Side-chain swaps in a minibinder against the leucine-responsive regulatory protein

The target was the bacterial leucine-responsive regulatory protein: MAMDALDRNLLADLAADGRISYAELGRKYGLTRVGIKARVEKLRDEGIIERFTVVINPEKIGKNVSAFFEIDVEPFSLDQLAEELSQEDVVENLYLMTGASTLHMHALLEDMGHLERFVLDRIYSKRGIIRVRTHVILRRYKSRRGGARL

The starting minibinder: KKKFDSDDFRFAFSAFKSIFSLFLKGDSLKYLSLTHDIDEDRKLVDPEIDADLSPEERSIFSSLLSRFLRRR

Predicted starting complex, target first:
């Protein structure tokens, strides 16, 4: 059995506070610190926990423009384009979507000037792109940058 | 399709940026997008900006920049 109720509770607590101590989790669930550690290590070894990381506020590090791109591609070029775009430092997400054979790409940029340069220098330089539609995110109502939640 | 060079993109982006800078700070603008095709000759064609602007807001743009605004 890959996950039990305790494992689900541990995931929820760790997703809410990745710095919660194993001792505190042990007190909460009636286990030793070592027992909690063993369960967390199992969840990591099985790939249920992918990694521990921090969630960074992009505005506080000068990333003030969030852009979303819809990129129509020639089907023969799709895999090469996806690989090249996935290597761009400003790209946060890249997905192939159902429907109109389109890559959906989210990038974080410093400002509108940076967005302009990225489009001119990095998108236009790539072959196989048919159409680019650029959206700027006006307001973020909700964003789960820390991954899945139970 | 009418063919444009990269200067047409820069003019279209200037209008896009102006809308973002002047009208996006409040709740009144609901969408803004810039669309452009890239043809077989690697040239830009027909950049188009889609934005929810009133007629008064549209009148702020010069005739050169306003040519890229999609009519509603």

All structures and binding outcomes here were computed predictions, and none was measured in an assay.

The first design, F20M/L34H, was expected to bind less avidly than the starting sequence, which remained the template (the best design so far, on which each new one was built). Binder F20 had rested against target M112 and V136, and binder L34 had formed a backbone hydrogen bond with target T134. The variant could not be placed reliably, so new contacts were unknown. Losing the aromatic ring or making the strand more polar could have been responsible.

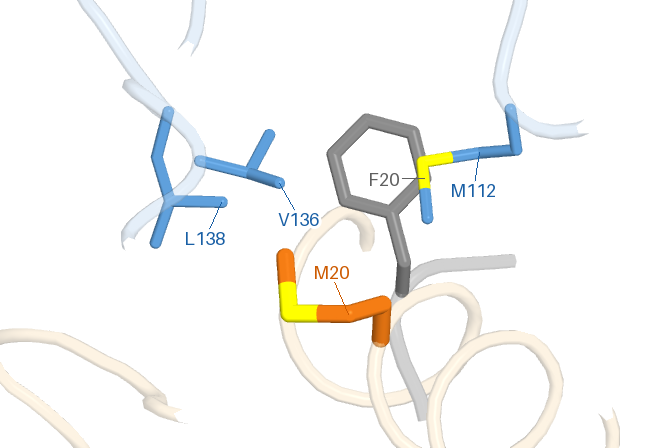
F20M near target M112, V136 and L138, with the old side chain gray, the new one orange and target residues blue. Only one of the repeated predictions is pictured each time, with dashes for its possible hydrogen bonds; the text goes by what most predictions agree on, which may be fewer bonds.

The I38F/L44T variant was predicted to bind less strongly and was dropped. Both original residues had touched target Y124, with I38 also reaching target I129. No dependable binding mode emerged. Phenylalanine may have crowded this patch, or the smaller, polar threonine may have covered it poorly.

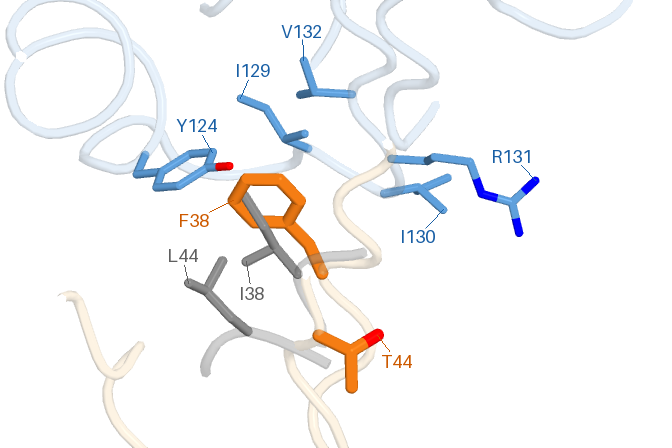
I38F and L44T with target Y124, I129 and V132.

In S33Y/D37M/R42Y, modelled recognition of the target was poorer. In the template, S33 lay against target H135, D37 formed a salt bridge with target R131, and R42 hydrogen-bonded to the backbone of target Y124 and K126. Methionine could not supply the charge for that bridge, but the variant's position was uncertain and no single swap could be blamed.

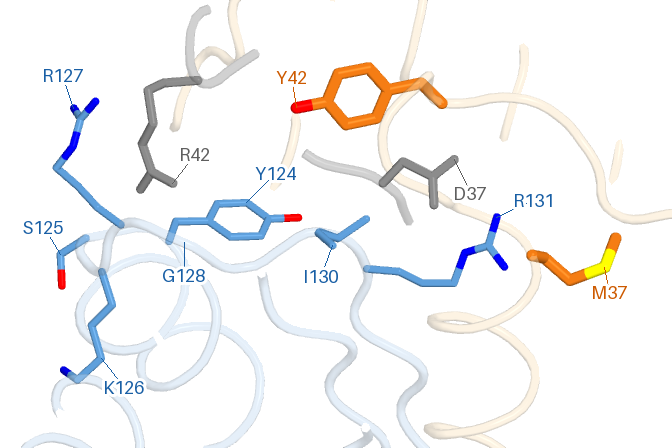
R42Y and D37M laid onto the template's pose, near target Y124, K126 and R131.

Next came F13Y/L24I/L34Y, computed to bind more weakly than the template. On the binder's first helix, F13 had contacted target M112, L115 and E116, and L24 had touched target L138. Burying a hydroxyl at position 13 might have been costly, though without a trustworthy complex the two leucine swaps were also suspects.

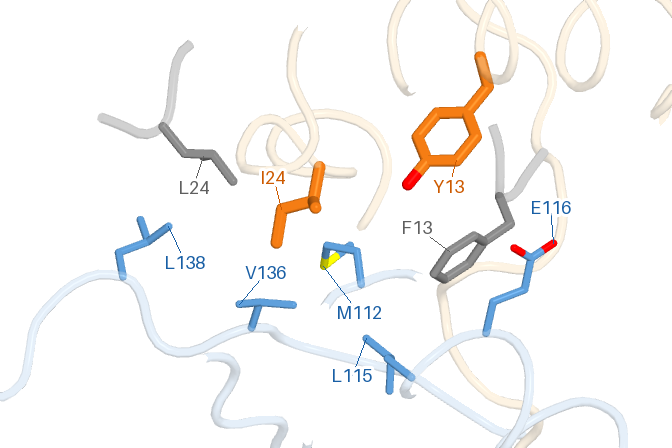
F13Y and L24I overlaid on the template's pose, with target M112, L115, E116 and L138.

If tested, L32D/R42Y would be expected to come out behind the template. L32 had only grazed target T134, H135 and V136, and the variant found no convincing placement. Possible costs were a charge beside the hydrophobic target V136 and the loss of arginine's hydrogen bonds to the target backbone.

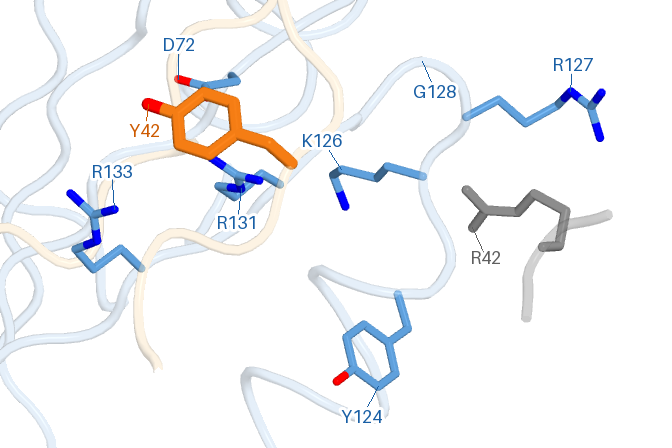
R42Y laid onto the template's pose, beside target Y124, K126 and R127.

The H36R mutant was predicted to bind less avidly than the template. H36, in the binder's first strand, had hydrogen-bonded to target Y124 and lain against it and target V132. The new contacts could not be established, but this lone swap suggested that a long, charged side chain suited the site less well than a compact ring.

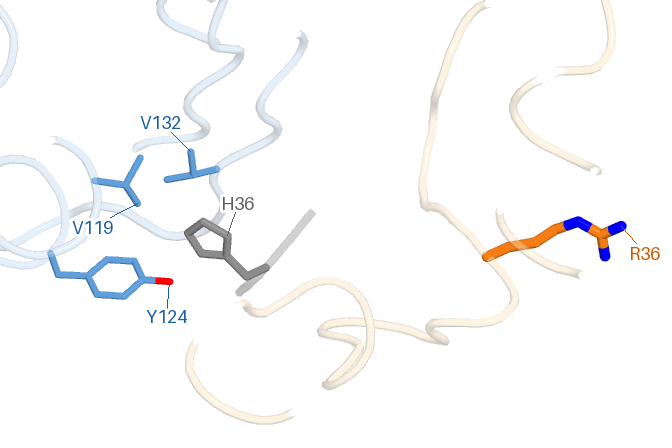
H36R superimposed on the template's pose, with target V119, Y124 and V132.

F16Y/S33Y probably bound less strongly, according to the prediction, so the starting sequence stayed as the template. F16 had covered target M112 and V136, a nonpolar surface with little to offer a hydroxyl. Tyrosine at 33 also meant much more bulk beside target H135. The modelled complex was too uncertain to separate these explanations.

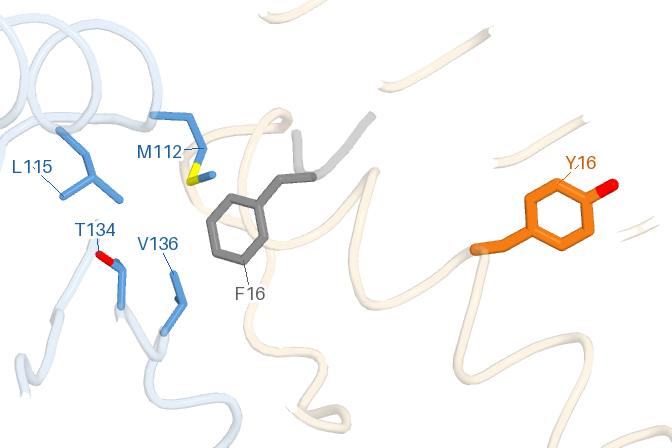
F16Y laid onto the template's pose, near target M112, L115 and V136.

In the F20Y variant, predicted recognition was better, and it became the template. Y20 kept the contacts with target M112 and V136 and added target L138. Since this was the only swap, it earned the credit, plausibly by extending the side chain's reach while preserving the ring. The gain came even though binder L44 left target Y124 and binder K30 approached the similarly charged target R139.

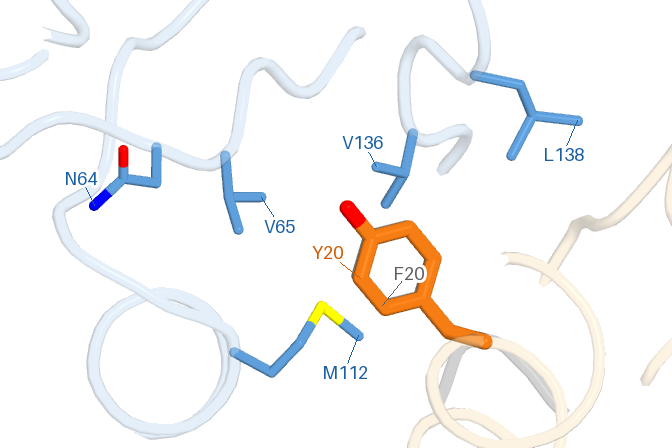
F20Y among target V65, M112, V136 and L138.

L29V/L34Y/R42L was computed to bind far more weakly than the new template. L29 had leaned on target L138, L34 had paired with the backbone of target T134, and R42 by now only brushed the target loop around R127. No reliable complex was obtained. A shorter residue at 29 may have fallen short of its partner, but the other swaps could have mattered as much.

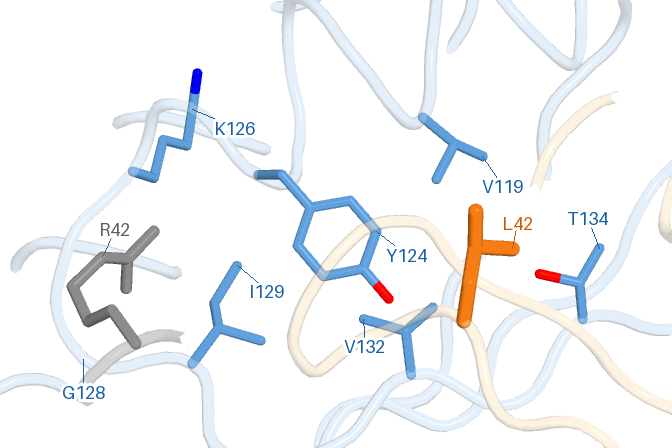
R42L overlaid on the template's pose, with target Y124, K126, G128 and I129.

In a test, S6R/F9L/I38V would be expected to finish ahead of the template, and all three swaps were carried forward. S6 had hardly reached target L120, whereas R6 lay against it, hydrogen-bonded to its backbone and formed a salt bridge with target D121. L9 touched target L120 and Y124, where F9 had touched target V119 and L120. V38 kept the backbone bond to target I130 and picked up target I129. Binder K17 also gained a salt bridge with target E116. The added charge pairing was an attractive explanation, though no swap was isolated.

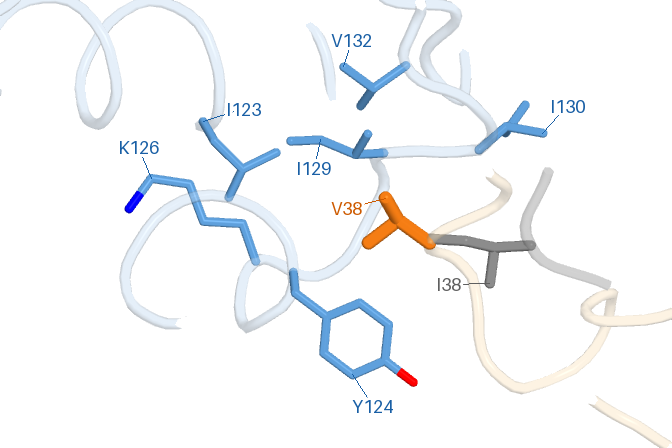
I38V beside target Y124, I129 and I130.

The F13Y/L32W/H36F mutant was expected to bind far less avidly and was discarded. F13 had sat against target L115, E116 and V119, H36 had contacted target V132, and L32 had skimmed the target strand. The variant had no well-defined position on the target. Tyrosine at 13 again appeared in a losing design, but the bulky tryptophan or the loss of histidine's polar ring could also have hurt.

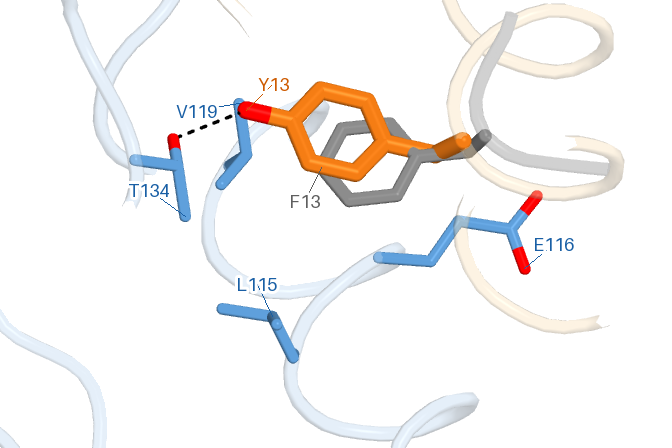
F13Y with target L115, E116 and V119.

The F16M/H36Y variant was predicted to bind more strongly and became the template. M16 made only slight contact with target M112 and V136, which F16 had covered, while Y36 retained histidine's packing and backbone bond with target V132. The gains appeared elsewhere: binder Y20 reached target V65, and binder L32 settled against target V136 with a new backbone hydrogen bond. Perhaps the flexible methionine let the strands pair further along, though Y36 could also have contributed.

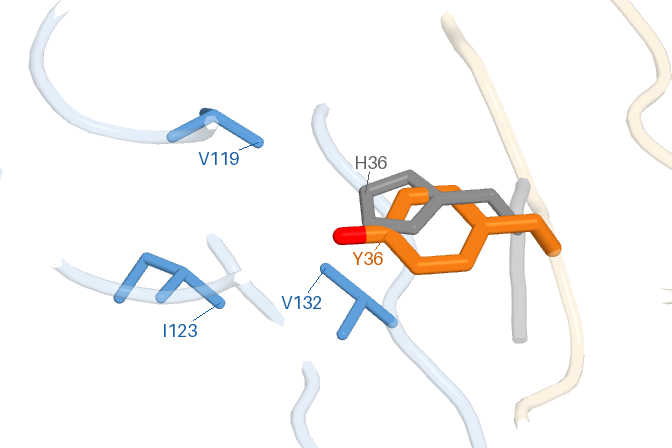
H36Y near target V119, I123 and V132.

In R6L/L9V/Y20F/L34A, computed recognition was far poorer, with no credible bound arrangement. Leucine at 6 could not replace the salt bridge to target D121, and valine at 9 offered less reach toward target L120. Y20F undid an earlier gain, while alanine at 34 may have weakened the strand pairing with target T134. Several costs may have added up, and the template was kept.

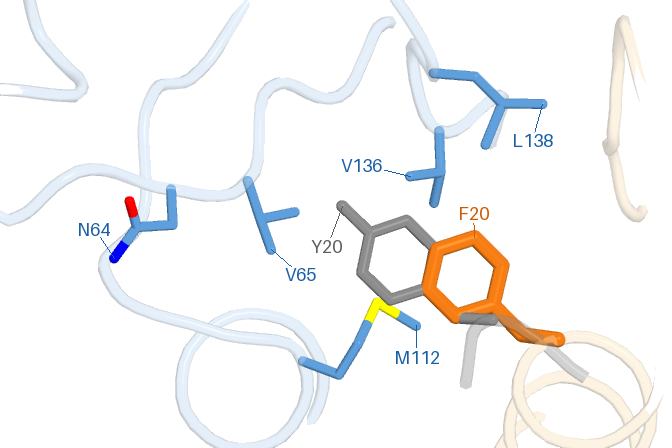
Y20F among target V65, M112, V136 and L138.

The next design, K17A/F68Y, was modelled as binding far more weakly than the template and was set aside. A17 still touched target M112 but lost lysine's packing and salt bridge with target E116. Binder position 68, in a loop, had no consistent target contact with either ring. Binder F23 also lost target L138, although L24 picked it up. The salt bridge was the most visible loss, but an indirect effect of F68Y was possible too.

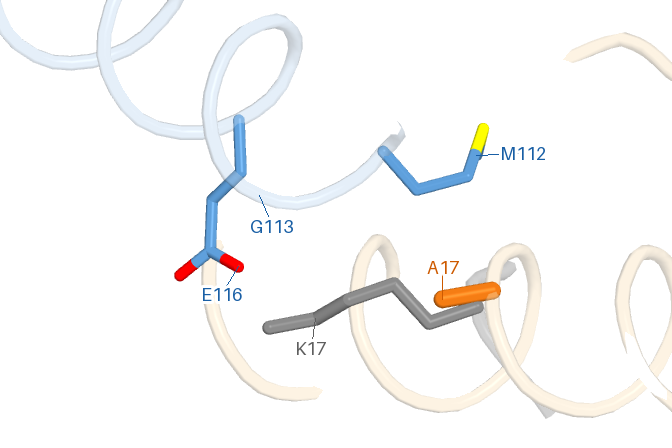
K17A beside target M112, G113 and E116.

If tested, F13L/D27W/S59A would be predicted to come out ahead, and it became the template. L13 kept contact with target E116 and V119 and exchanged target L115 for L120, so an aliphatic residue seemed to fit this face of the target helix. W27 gave up the salt bridge to target R139 without finding a stable partner, and position 59, on the binder's second helix, stayed out of the interface. The contacts did not clearly explain the gain.

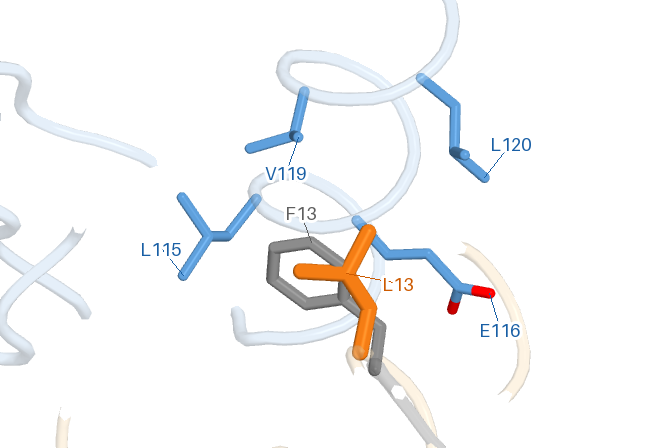
F13L with target L115, E116, V119 and L120.

The P47I/S62E mutant was expected to bind about as well as the template and was not adopted. Both positions lay in binder loops with no lasting target contact before or after, which was consistent with such different side chains having so little effect.

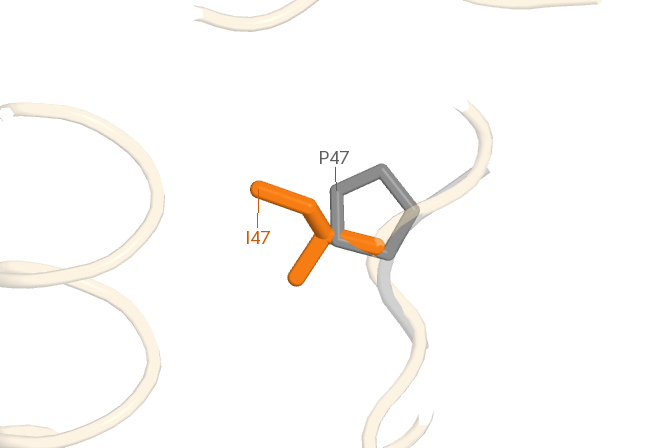
P47I, with no target residue near enough to be drawn.

F4Y/K17A/L44I/L53V probably bound more strongly, by the prediction, and all four swaps were kept. A17 again held on to target M112 and lost the salt bridge to target E116. I44 rested on target Y124 as leucine had, and binder loop positions 4 and 53 made no persistent target contact. Isoleucine's preference for strands might have helped, but the contacts left the improvement unexplained. The salt bridge was evidently dispensable here, which cast more suspicion on F68Y in the earlier pair, although the templates differed.

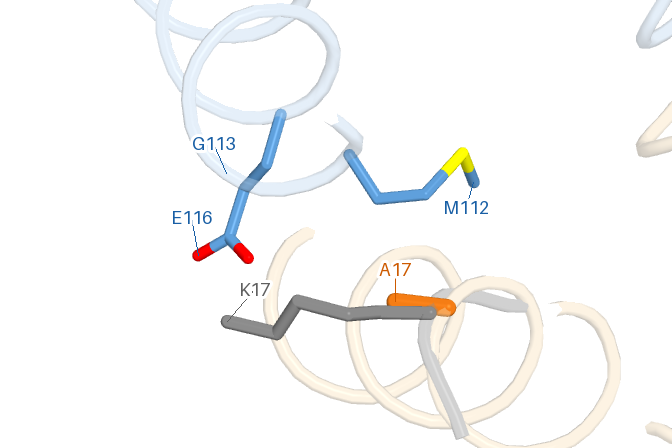
K17A near target M112, G113 and E116.

In R10K/L29D/I44V, predicted recognition was far poorer, and the template stood. The original side chains had lain against target L120, L138 and Y124, respectively, and the variant could not be positioned with confidence. Putting aspartate beside target L138 was the most obvious chemical mismatch, though the two conservative swaps may also have reduced packing.

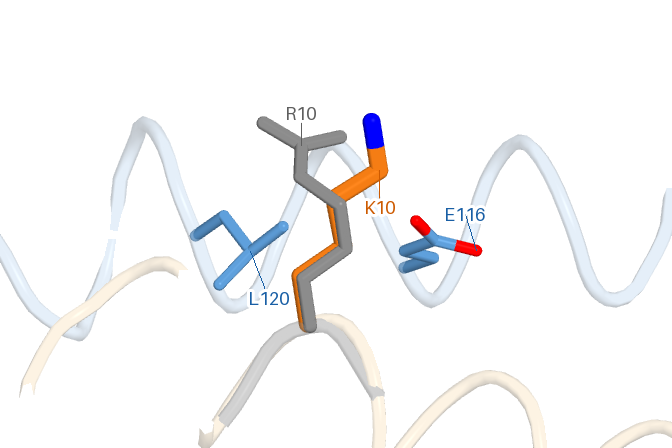
R10K with target E116 and L120.

R6A/M16I/A17E/D37Q was computed to bind far more weakly than the template. A6 kept target Y124 but lost target L120 and the salt bridge to target D121. Q37 still touched target R131, without the charge pairing, and E17 brought a negative charge close to target E116. I16 lost target V136, and binder Y20 slipped away from target V65. Poorer electrostatics and thinner packing probably acted together.

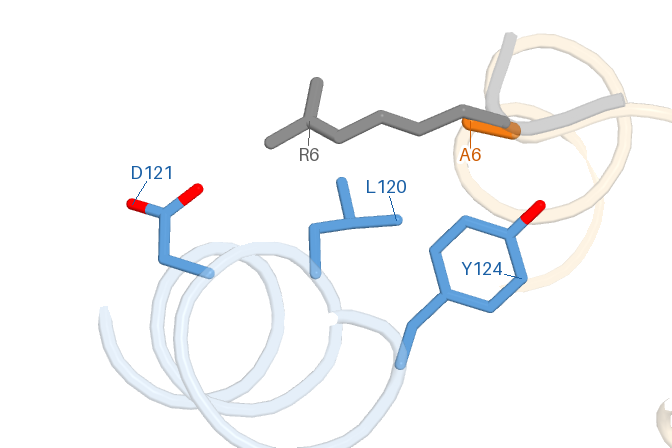
R6A beside target L120, D121 and Y124.

The best design overall was therefore the template reached with F4Y/K17A/L44I/L53V. It carried F4Y/S6R/F9L/F13L/F16M/K17A/F20Y/D27W/H36Y/I38V/L44I/L53V/S59A relative to the start, and was predicted to bind far better, with a confidently modelled interface.

Its sequence: KKKYDRDDLRFALSAMASIYSLFLKGWSLKYLSLTYDVDEDRKIVDPEIDADVSPEERAIFSSLLSRFLRRR

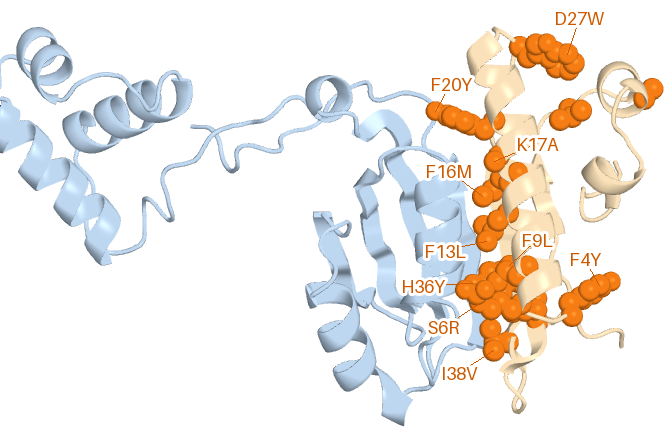
The whole final complex, with the target pale blue, the binder pale orange and side chains that differ from the start as orange spheres.

The predictions favored a binder that laid a largely hydrophobic helix against the target and paired a strand with it. On the helix, that meant leucines at 9 and 13 around target L120, and methionine at 16 and a small alanine at 17 on target M112. Tyrosine at 20, spanning target V65, M112, V136 and L138, was the only improvement demonstrated by a single swap. Nonpolar F23 and L29 also covered target L138.

Along the binder strand, L32, L34, Y36 and V38 made backbone hydrogen bonds with target V136, T134, V132 and I130, respectively. The favored designs had an uncharged ring at 36 and branched aliphatic residues at 38 and 44, beside target I129 and Y124. They also placed arginine at 6 opposite target D121, aspartate at 37 opposite target R131, and arginine at 42 by the target loop backbone, whereas the salt bridges from 17 and 27 could be given up.

The predictions disfavored arginine at 36. With less certainty, because the swaps came in groups, they also argued against acidic residues at 17, 29 or 32, tyrosine at 13 or 33, replacing L34, and removing the charges at 6, 37 or 42.